Designing a minibinder against response regulator Rcp1

The target was the response regulator Rcp1 from Spirosomataceae, a member of the protein family that relays signals in bacterial two-component systems.

Target sequence: MTQSTIFLVDDDDDDIYLAQLTFTKHFPAWALTSFCDGQALIDHLSEHPNAALPNLIILDLNMPRLTGFETLAALKAHPAWQQVPVAILTTSSTADDRERSYALGACAFMTKPATVEQLATIIVEGETLCNPE

Its site included an acidic patch at Asp12 through Asp15, nonpolar surface at Tyr17, Leu18 and Pro113, a basic spot at Lys25, and a stretch running from Thr115 into the helix bearing Glu117 and Glu125. The binder had 88 residues and faced the site with two helices.

Starting binder: NEELRRELYEIWKEVYRDAYEARKEVAREKRQLERRRDNDEEKRRRLEILEILEFILDIITEQLEQIERDFFRDRRRRRRRRRRRRRR

Structure prediction before any mutation:
Amino acid sequence: MTQSTIFLVDDDDDDIYLAQLTFTKHFPAWALTSFCDGQALIDHLSEHPNAALPNLIILDLNMPRLTGFETLAALKAHPAWQQVPVAILTTSSTADDRERSYALGACAFMTKPATVEQLATIIVEGETLCNPE
Amino acid sequence: NEELRRELYEIWKEVYRDAYEARKEVAREKRQLERRRDNDEEKRRRLEILEILEFILDIITEQLEQIERDFFRDRRRRRRRRRRRRRR
Repeated sequence: MTQSTIFLVDDDDDDIYLAQLTFTKHFPAWALTSFCDGQALIDHLSEHPNAALPNLIILDLNMPRLTGFETLAALKAHPAWQQVPVAILTTSSTADDRERSYALGACAFMTKPATVEQLATIIVEGETLCNPE
Repeated sequence: NEELRRELYEIWKEVYRDAYEARKEVAREKRQLERRRDNDEEKRRRLEILEILEFILDIITEQLEQIERDFFRDRRRRRRRRRRRRRR
């Protein structure tokens, strides 16, 4: 990893805006790059196959064109991308959504809003949470 | 005791979420107002109010996070080394 980079995928401009403020204030060593939906993320990864992958993807479930579940599945099905840790950050608090997220390969599931402590945990422990062996 | 703690944590989560949603609303209104090209006294007064609200909500959020650390994540208190373990 040549830079400490996190991708945020969320269709809510206000959630993205507050996330950028949180990262600027509390995680200034981490570059936060945002995508407005899952398709935008997939297009970016496909169009830049030689670029460094992010250290972590934070992914919303409730998005229009490509849902968070569909995006997660696509990420984990792709040999080059499946190793990137994915944490879910969504308005959903249901056990079904949590269980489905983990079954599809998510490493963490957070209900919006994430606290600074929750974000610090997934940033520090992201590799361990997703690749414990 | 555990049941009461769980009930209080649910209330805390609701309050934390409401503060977050208020922060979103204030931030949205500030950005929309700043994009306006008119610069009359009413715009300036509205921006001043929104900046004060943002400041207050930031403090509330920091206090809510401190409450979580102090009362709802007991394992963090164990990192302070129970009173006996300081002997090493």

All structures and effects on binding described here were predicted by a model, not measured in a laboratory. Each round changed binder residues in the best design so far and was judged against that design.

The first round, Lys24Ile/Arg76His, was predicted to be deleterious. In the binder's first helix, Lys24 had formed salt bridges with the target's Asp12 and Asp15. Isoleucine kept the packing on target Asp14 and Leu18 but lost the bridges, and the pose shifted. Position 76 had no steady contact either way, so the lost charge was the likelier cause.

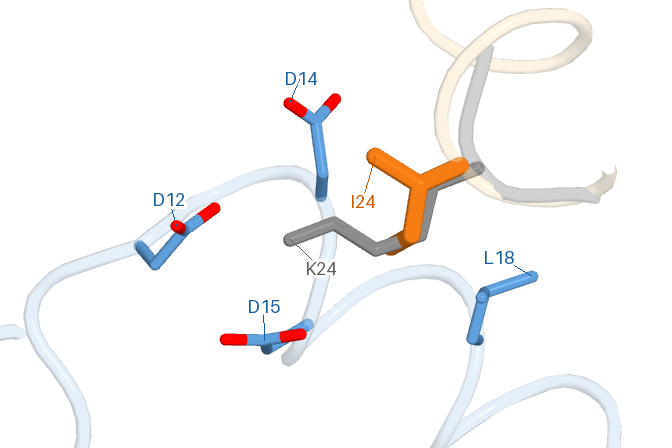
Lys24Ile beside target Asp12, Asp14, Asp15 and Leu18, with the old side chain gray, the new one orange and target residues blue. The close-ups each come from a single predicted structure, whose polar contacts are dashed; the text follows the consensus of the predictions, so the two can differ.

Arg17Ser/Lys24Glu made the binder far less likely to bind, by the model, and no reliable pose emerged. Binder Arg17 had only grazed the target's Lys112 and Pro113, whereas glutamate at 24 would have faced the target's aspartates, presumably turning attraction into repulsion.

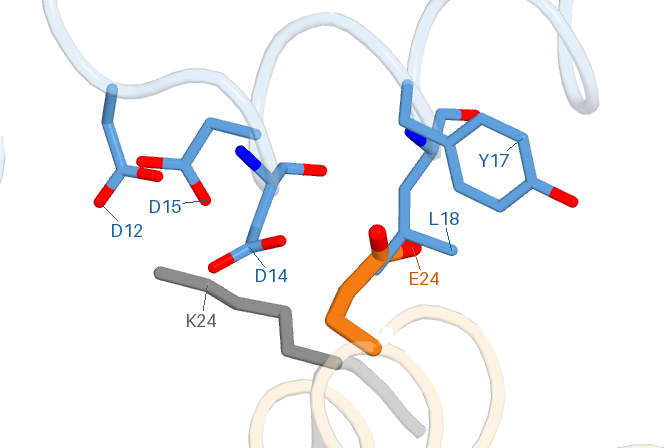
Lys24Glu laid onto the earlier pose, near target Asp12, Asp14 and Asp15.

Arg23Val/Glu65Arg was predicted to be strongly deleterious, and the model could not place the binder with confidence. Binder Arg23 had merely brushed target Leu18, and Glu65, in the second helix, had brushed target Thr115 and Val116. Such faint contacts did not explain the result.

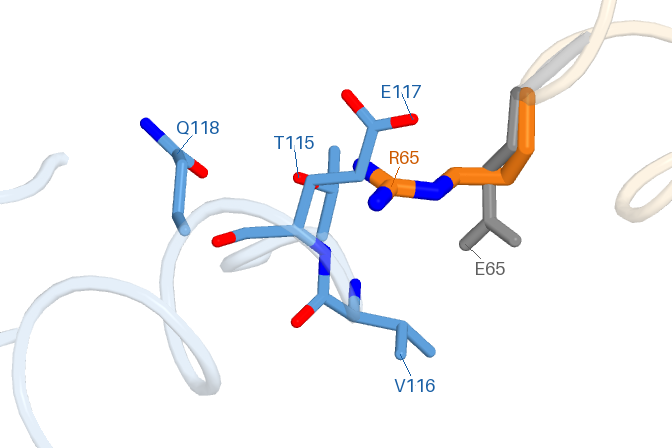
Glu65Arg laid onto the earlier pose, near target Thr115, Val116 and Glu117.

With Lys24Leu/Glu68Ala, binding became much less likely by the model, which found no dependable arrangement. Leucine could not pair with the target's aspartates as lysine had, while binder Glu68 had only skimmed target Thr115.

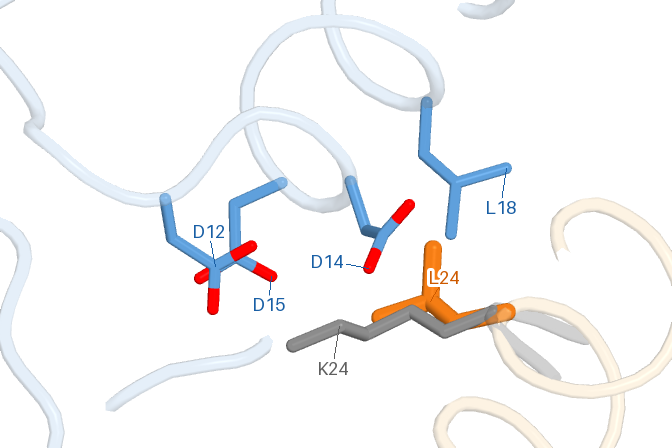
Lys24Leu laid onto the earlier pose, near target Asp12, Asp15 and Leu18.

Tyr20His/Ala27Ile was predicted to be neutral. Histidine, another polar ring, preserved tyrosine's hydrogen bond to target Asp15 and its packing on Leu18 and Pro113. Isoleucine added target Leu18 to alanine's contact with Tyr17. Elsewhere, gains were accompanied by losses, including binder Arg69's salt bridge to target Glu117, and the changes were not kept.

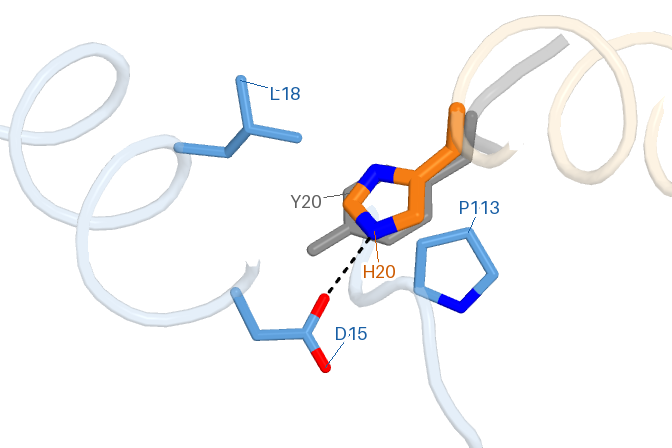
Tyr20His with target Asp15, Leu18 and Pro113.

For Lys24Gln/Arg31His the prediction was severely deleterious, with no trustworthy pose. Binder Arg31 had bridged to target Asp14 and rested on Tyr17. Both replacements were polar but largely uncharged, suggesting that hydrogen bonding could not substitute for positive charge at the acidic patch.

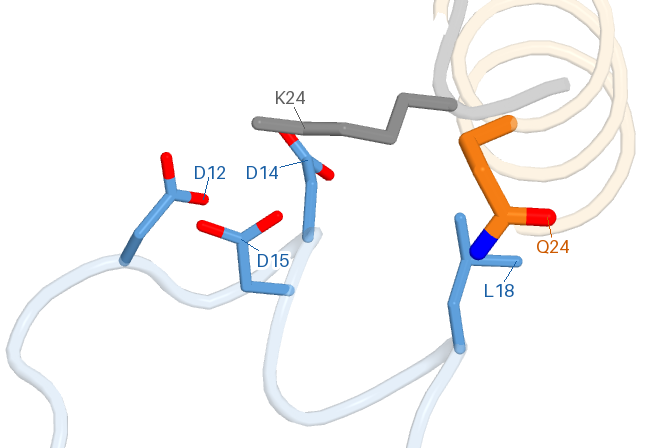
Lys24Gln laid onto the earlier pose, near target Asp12, Asp14 and Asp15.

Tyr20Val/Arg69Asn left the binder less likely to bind, by the model. Valine still touched target Pro113 but no longer reached Asp15 or Leu18, and asparagine gave up the salt bridge to target Glu117. Either loss could have been responsible.

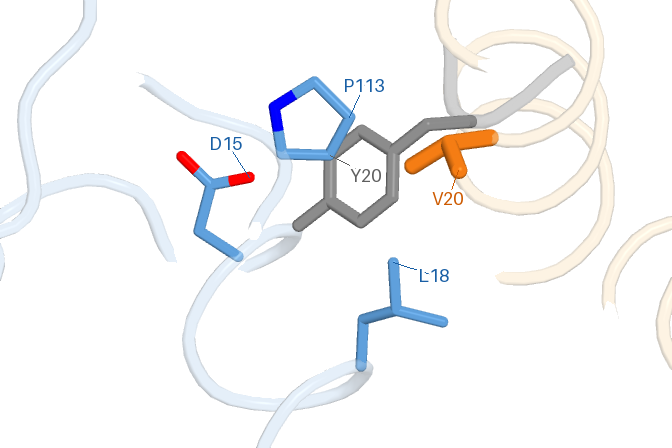
Tyr20Val with target Asp15, Leu18 and Pro113.

Glu62Asp/Glu65Asp was predicted to be beneficial and became the best design so far. Binder Asp62 retained the salt bridge to target Lys25, and Asp65 settled against target Val116, which glutamate had hardly met. Binder Asp58 also paired with Lys25, while binder Trp12 and Glu68 engaged target Thr115. The shorter acids may have let the second helix seat better, though neither was tried alone.

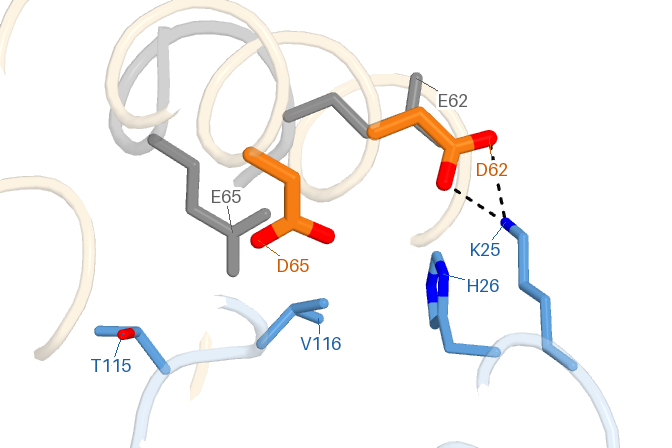
Glu62Asp and Glu65Asp with target Lys25, His26, Thr115 and Val116.

Arg17Glu/Arg73Val made no appreciable difference to predicted binding and was set aside. In the best design so far, binder Arg17 hydrogen-bonded to the backbone of target Lys112. Glutamate lost that bond but still lay against target Pro113, and valine packed on target Glu117 as Arg73 had. Neither positive charge seemed essential.

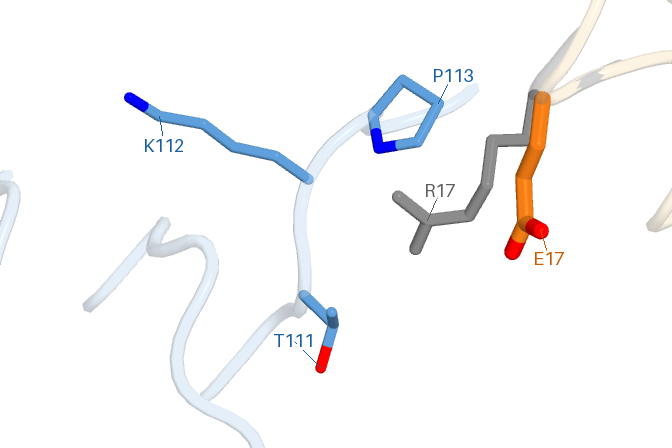
Arg17Glu with target Thr111, Lys112 and Pro113.

The model judged Tyr16Val/Glu68Met deleterious. Binder Tyr16 had covered target Pro113 and Thr115, whereas the small valine scarcely reached Pro113. Methionine lost glutamate's hydrogen bond to target Thr115 and found no lasting contact. Neighboring binder residues, including Trp12 and Asp65, also let go, suggesting that this whole region had loosened.

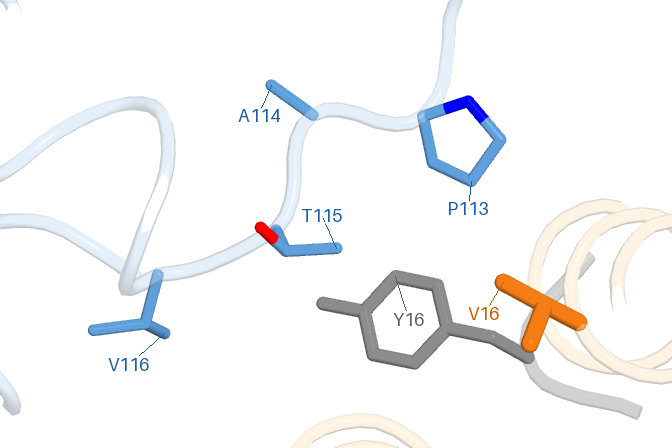
Tyr16Val with target Pro113, Ala114, Thr115 and Val116.

Lys24Val/Arg31Lys was far less likely to bind, by the model, and yielded no convincing complex. Position 31 stayed positive, but valine removed the charge that had paired with target Asp12 and Asp15. Every replacement of binder Lys24 had now fared badly, pointing to that lysine as an anchor, although each came with a second change.

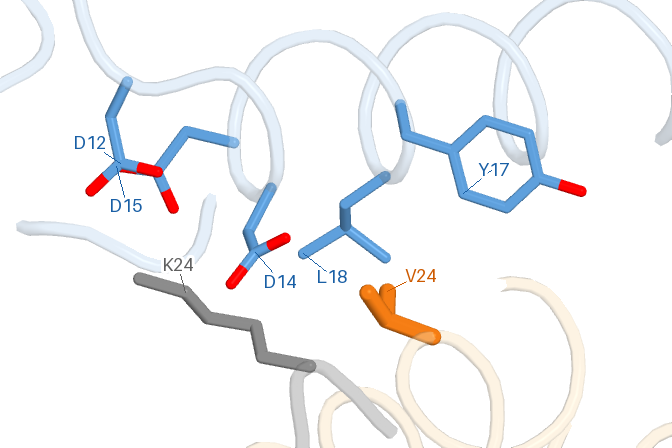
Lys24Val with target Asp12, Asp14, Asp15, Tyr17 and Leu18.

Arg28Lys/Arg80Glu came out neutral in the prediction and was not carried forward. Lysine made only glancing contact with target Asp14, where arginine had formed a salt bridge, and binder Glu80 brought a like charge near target Glu125. Binder Arg31 regained its packing on target Tyr17, perhaps compensating.

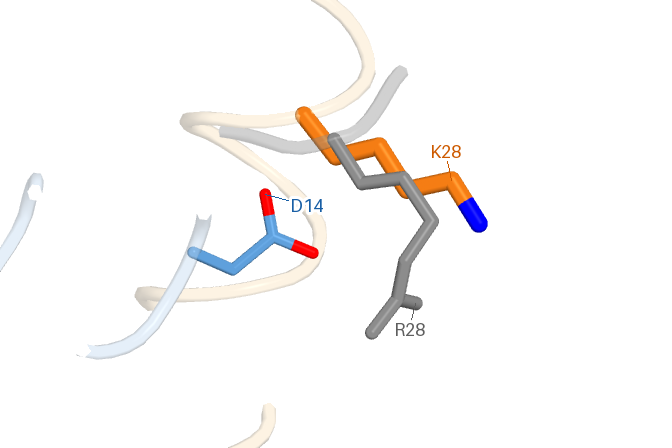
Arg28Lys with target Asp14.

Asp58Asn/Arg80Asn left the modelled likelihood of binding about the same and was also dropped. Asparagine at 58 lost the salt bridge to target Lys25, and position 80 had no steady partner before or after. Binder Asp62 probably sufficed for that lysine.

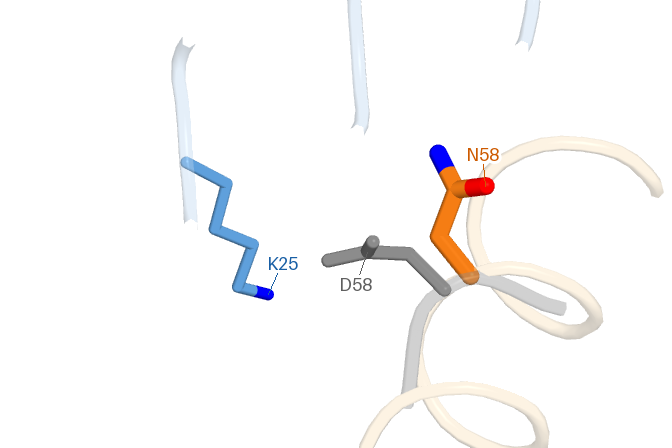
Asp58Asn with target Lys25.

Arg28Gln/Arg31Leu was predicted to be deleterious. Both binder arginines had bridged to target Asp14, but glutamine barely reached it and leucine made no stable contact. Since losing the Arg28 bridge had been tolerated earlier, Asp14 appeared to need a positive partner, with Arg31 perhaps the more important.

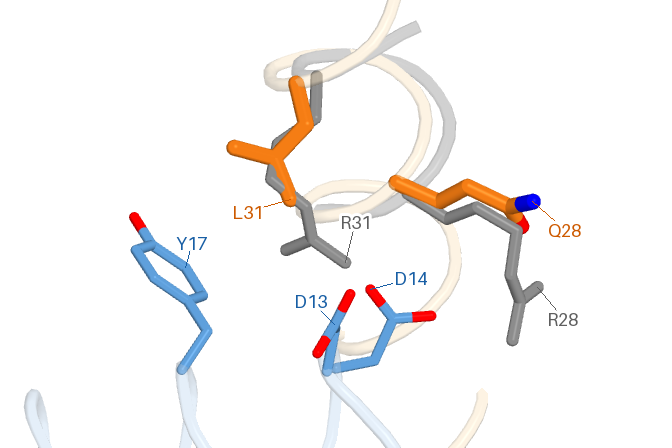
Arg28Gln and Arg31Leu with target Asp13, Asp14 and Tyr17.

The predicted effect of Arg17Asp/Arg80Asn was neutral, so the best design so far stood. Like glutamate before it, aspartate kept the packing on target Pro113 without the bond to Lys112. Position 80 remained unengaged, while binder Tyr16 gained a hydrogen bond to the backbone of target Ala114.

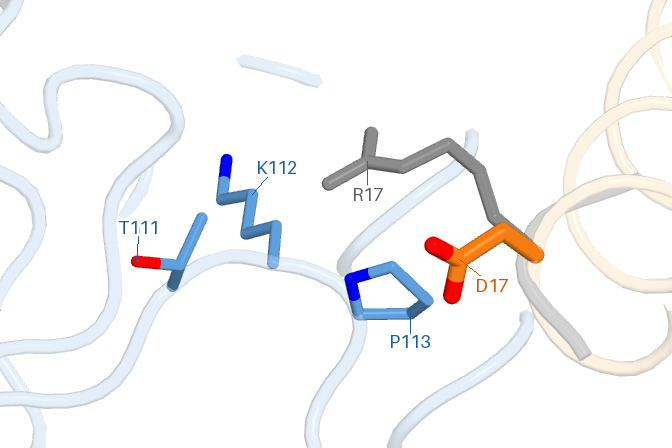
Arg17Asp with target Thr111, Lys112 and Pro113.

By the model, Tyr20Arg/Arg31His was less likely to bind. Arginine preserved the packing on target Leu18 and Pro113 but hydrogen-bonded to Thr22 instead of Asp15. Histidine lost the bridge to target Asp14, and binder Lys24 lost its bridge to target Asp12. New hydrogen bonds elsewhere apparently could not offset the weaker hold on the acidic patch.

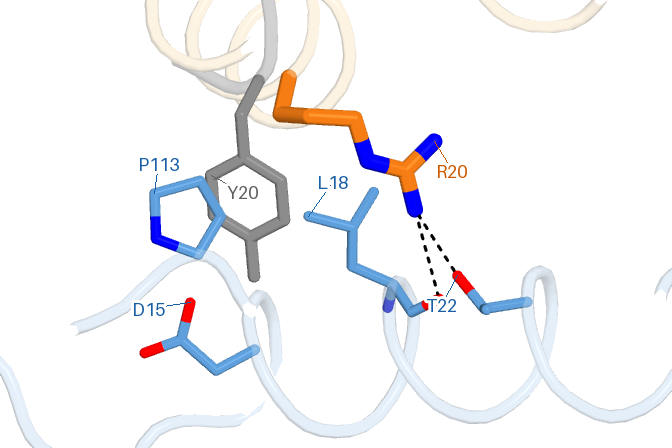
Tyr20Arg with target Asp15, Leu18, Thr22 and Pro113.

Glu54Val/Asp58Glu proved strongly deleterious in the model. Position 54 stayed marginal near target Leu21, while the longer acid at 58 left target Lys25 for His26. The pose shifted, and binder Trp12, Tyr16 and Arg17 lost packing around target Thr115 and Pro113. Because the bridge from 58 had been dispensable, this displacement was the more plausible cause.

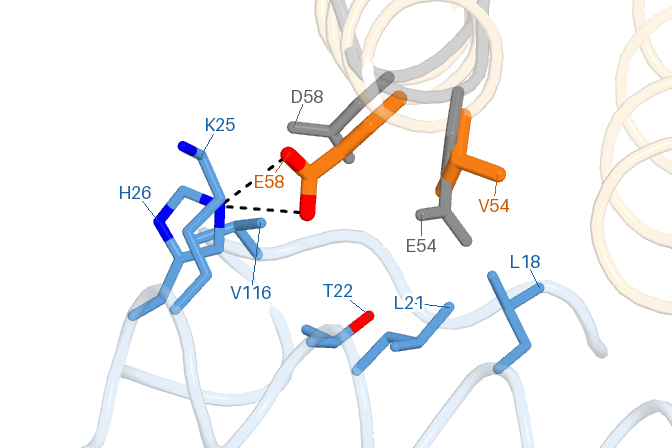
Glu54Val and Asp58Glu near target Leu21, Lys25 and His26, with the old binder laid onto the new pose.

Glu68Phe/Arg76Trp was more likely to bind, by the model, and was kept. Phenylalanine gave up the hydrogen bond to target Thr115 but packed across Thr115, Glu117 and Gln118. Tryptophan lay on target Gln118 and Thr121, where Arg76 had made no steady contact. The pose shifted, bringing binder Arg77 to target Thr121 and Arg80 to Ile122, although binder Arg83 approached the like-charged target Arg98. The broad rings probably extended the buried surface, but their contributions were not separated.

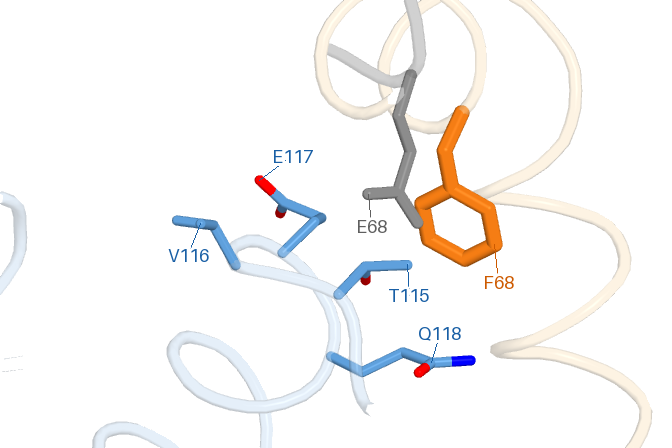
Glu68Phe with target Thr115, Val116, Glu117 and Gln118.

The best design overall carried Glu62Asp/Glu65Asp/Glu68Phe/Arg76Trp. It had a confidently predicted interface and was far more likely to bind than the starting design, by the model.

Final binder: NEELRRELYEIWKEVYRDAYEARKEVAREKRQLERRRDNDEEKRRRLEILEILEFILDIITDQLDQIFRDFFRDRWRRRRRRRRRRRR

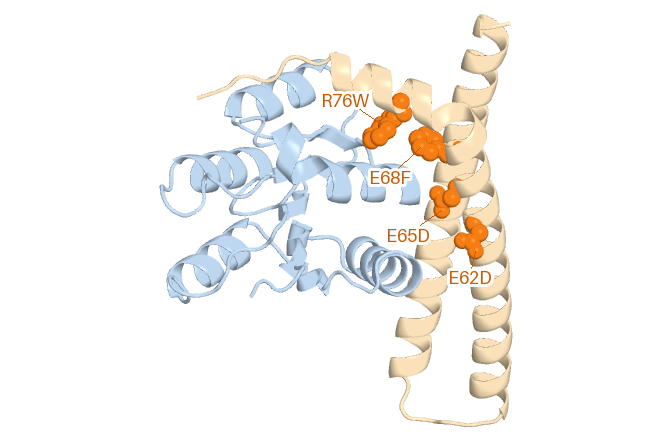
The final complex, with the target pale blue, the binder pale orange and side chains that differ from the start as orange spheres.

For this target, the predictions favored positive charge against the acidic patch, above all binder Lys24 at target Asp12 and Asp15, supported by Arg31 and Arg28 at Asp14. They favored rings nearby, with tyrosine at binder position 16 over target Pro113 and Thr115, and tyrosine or histidine at 20 to reach Asp15 while covering Leu18. On the second helix, they favored short acids at 62 and 65, facing target Lys25 and Val116, and large aromatics at 68 and 76 along target Thr115 to Thr121. Binder arginines at 69, 73, 77, 80 and 81 complemented target Glu117 and Glu125 in the final model, while position 17 had tolerated charge reversal. The changes to avoid, by these predictions and allowing for their being tried in pairs, were removing the charge at binder position 24 or 31, shrinking the rings at 16 or 20 to valine, and introducing Arg23Val/Glu65Arg or Glu54Val/Asp58Glu.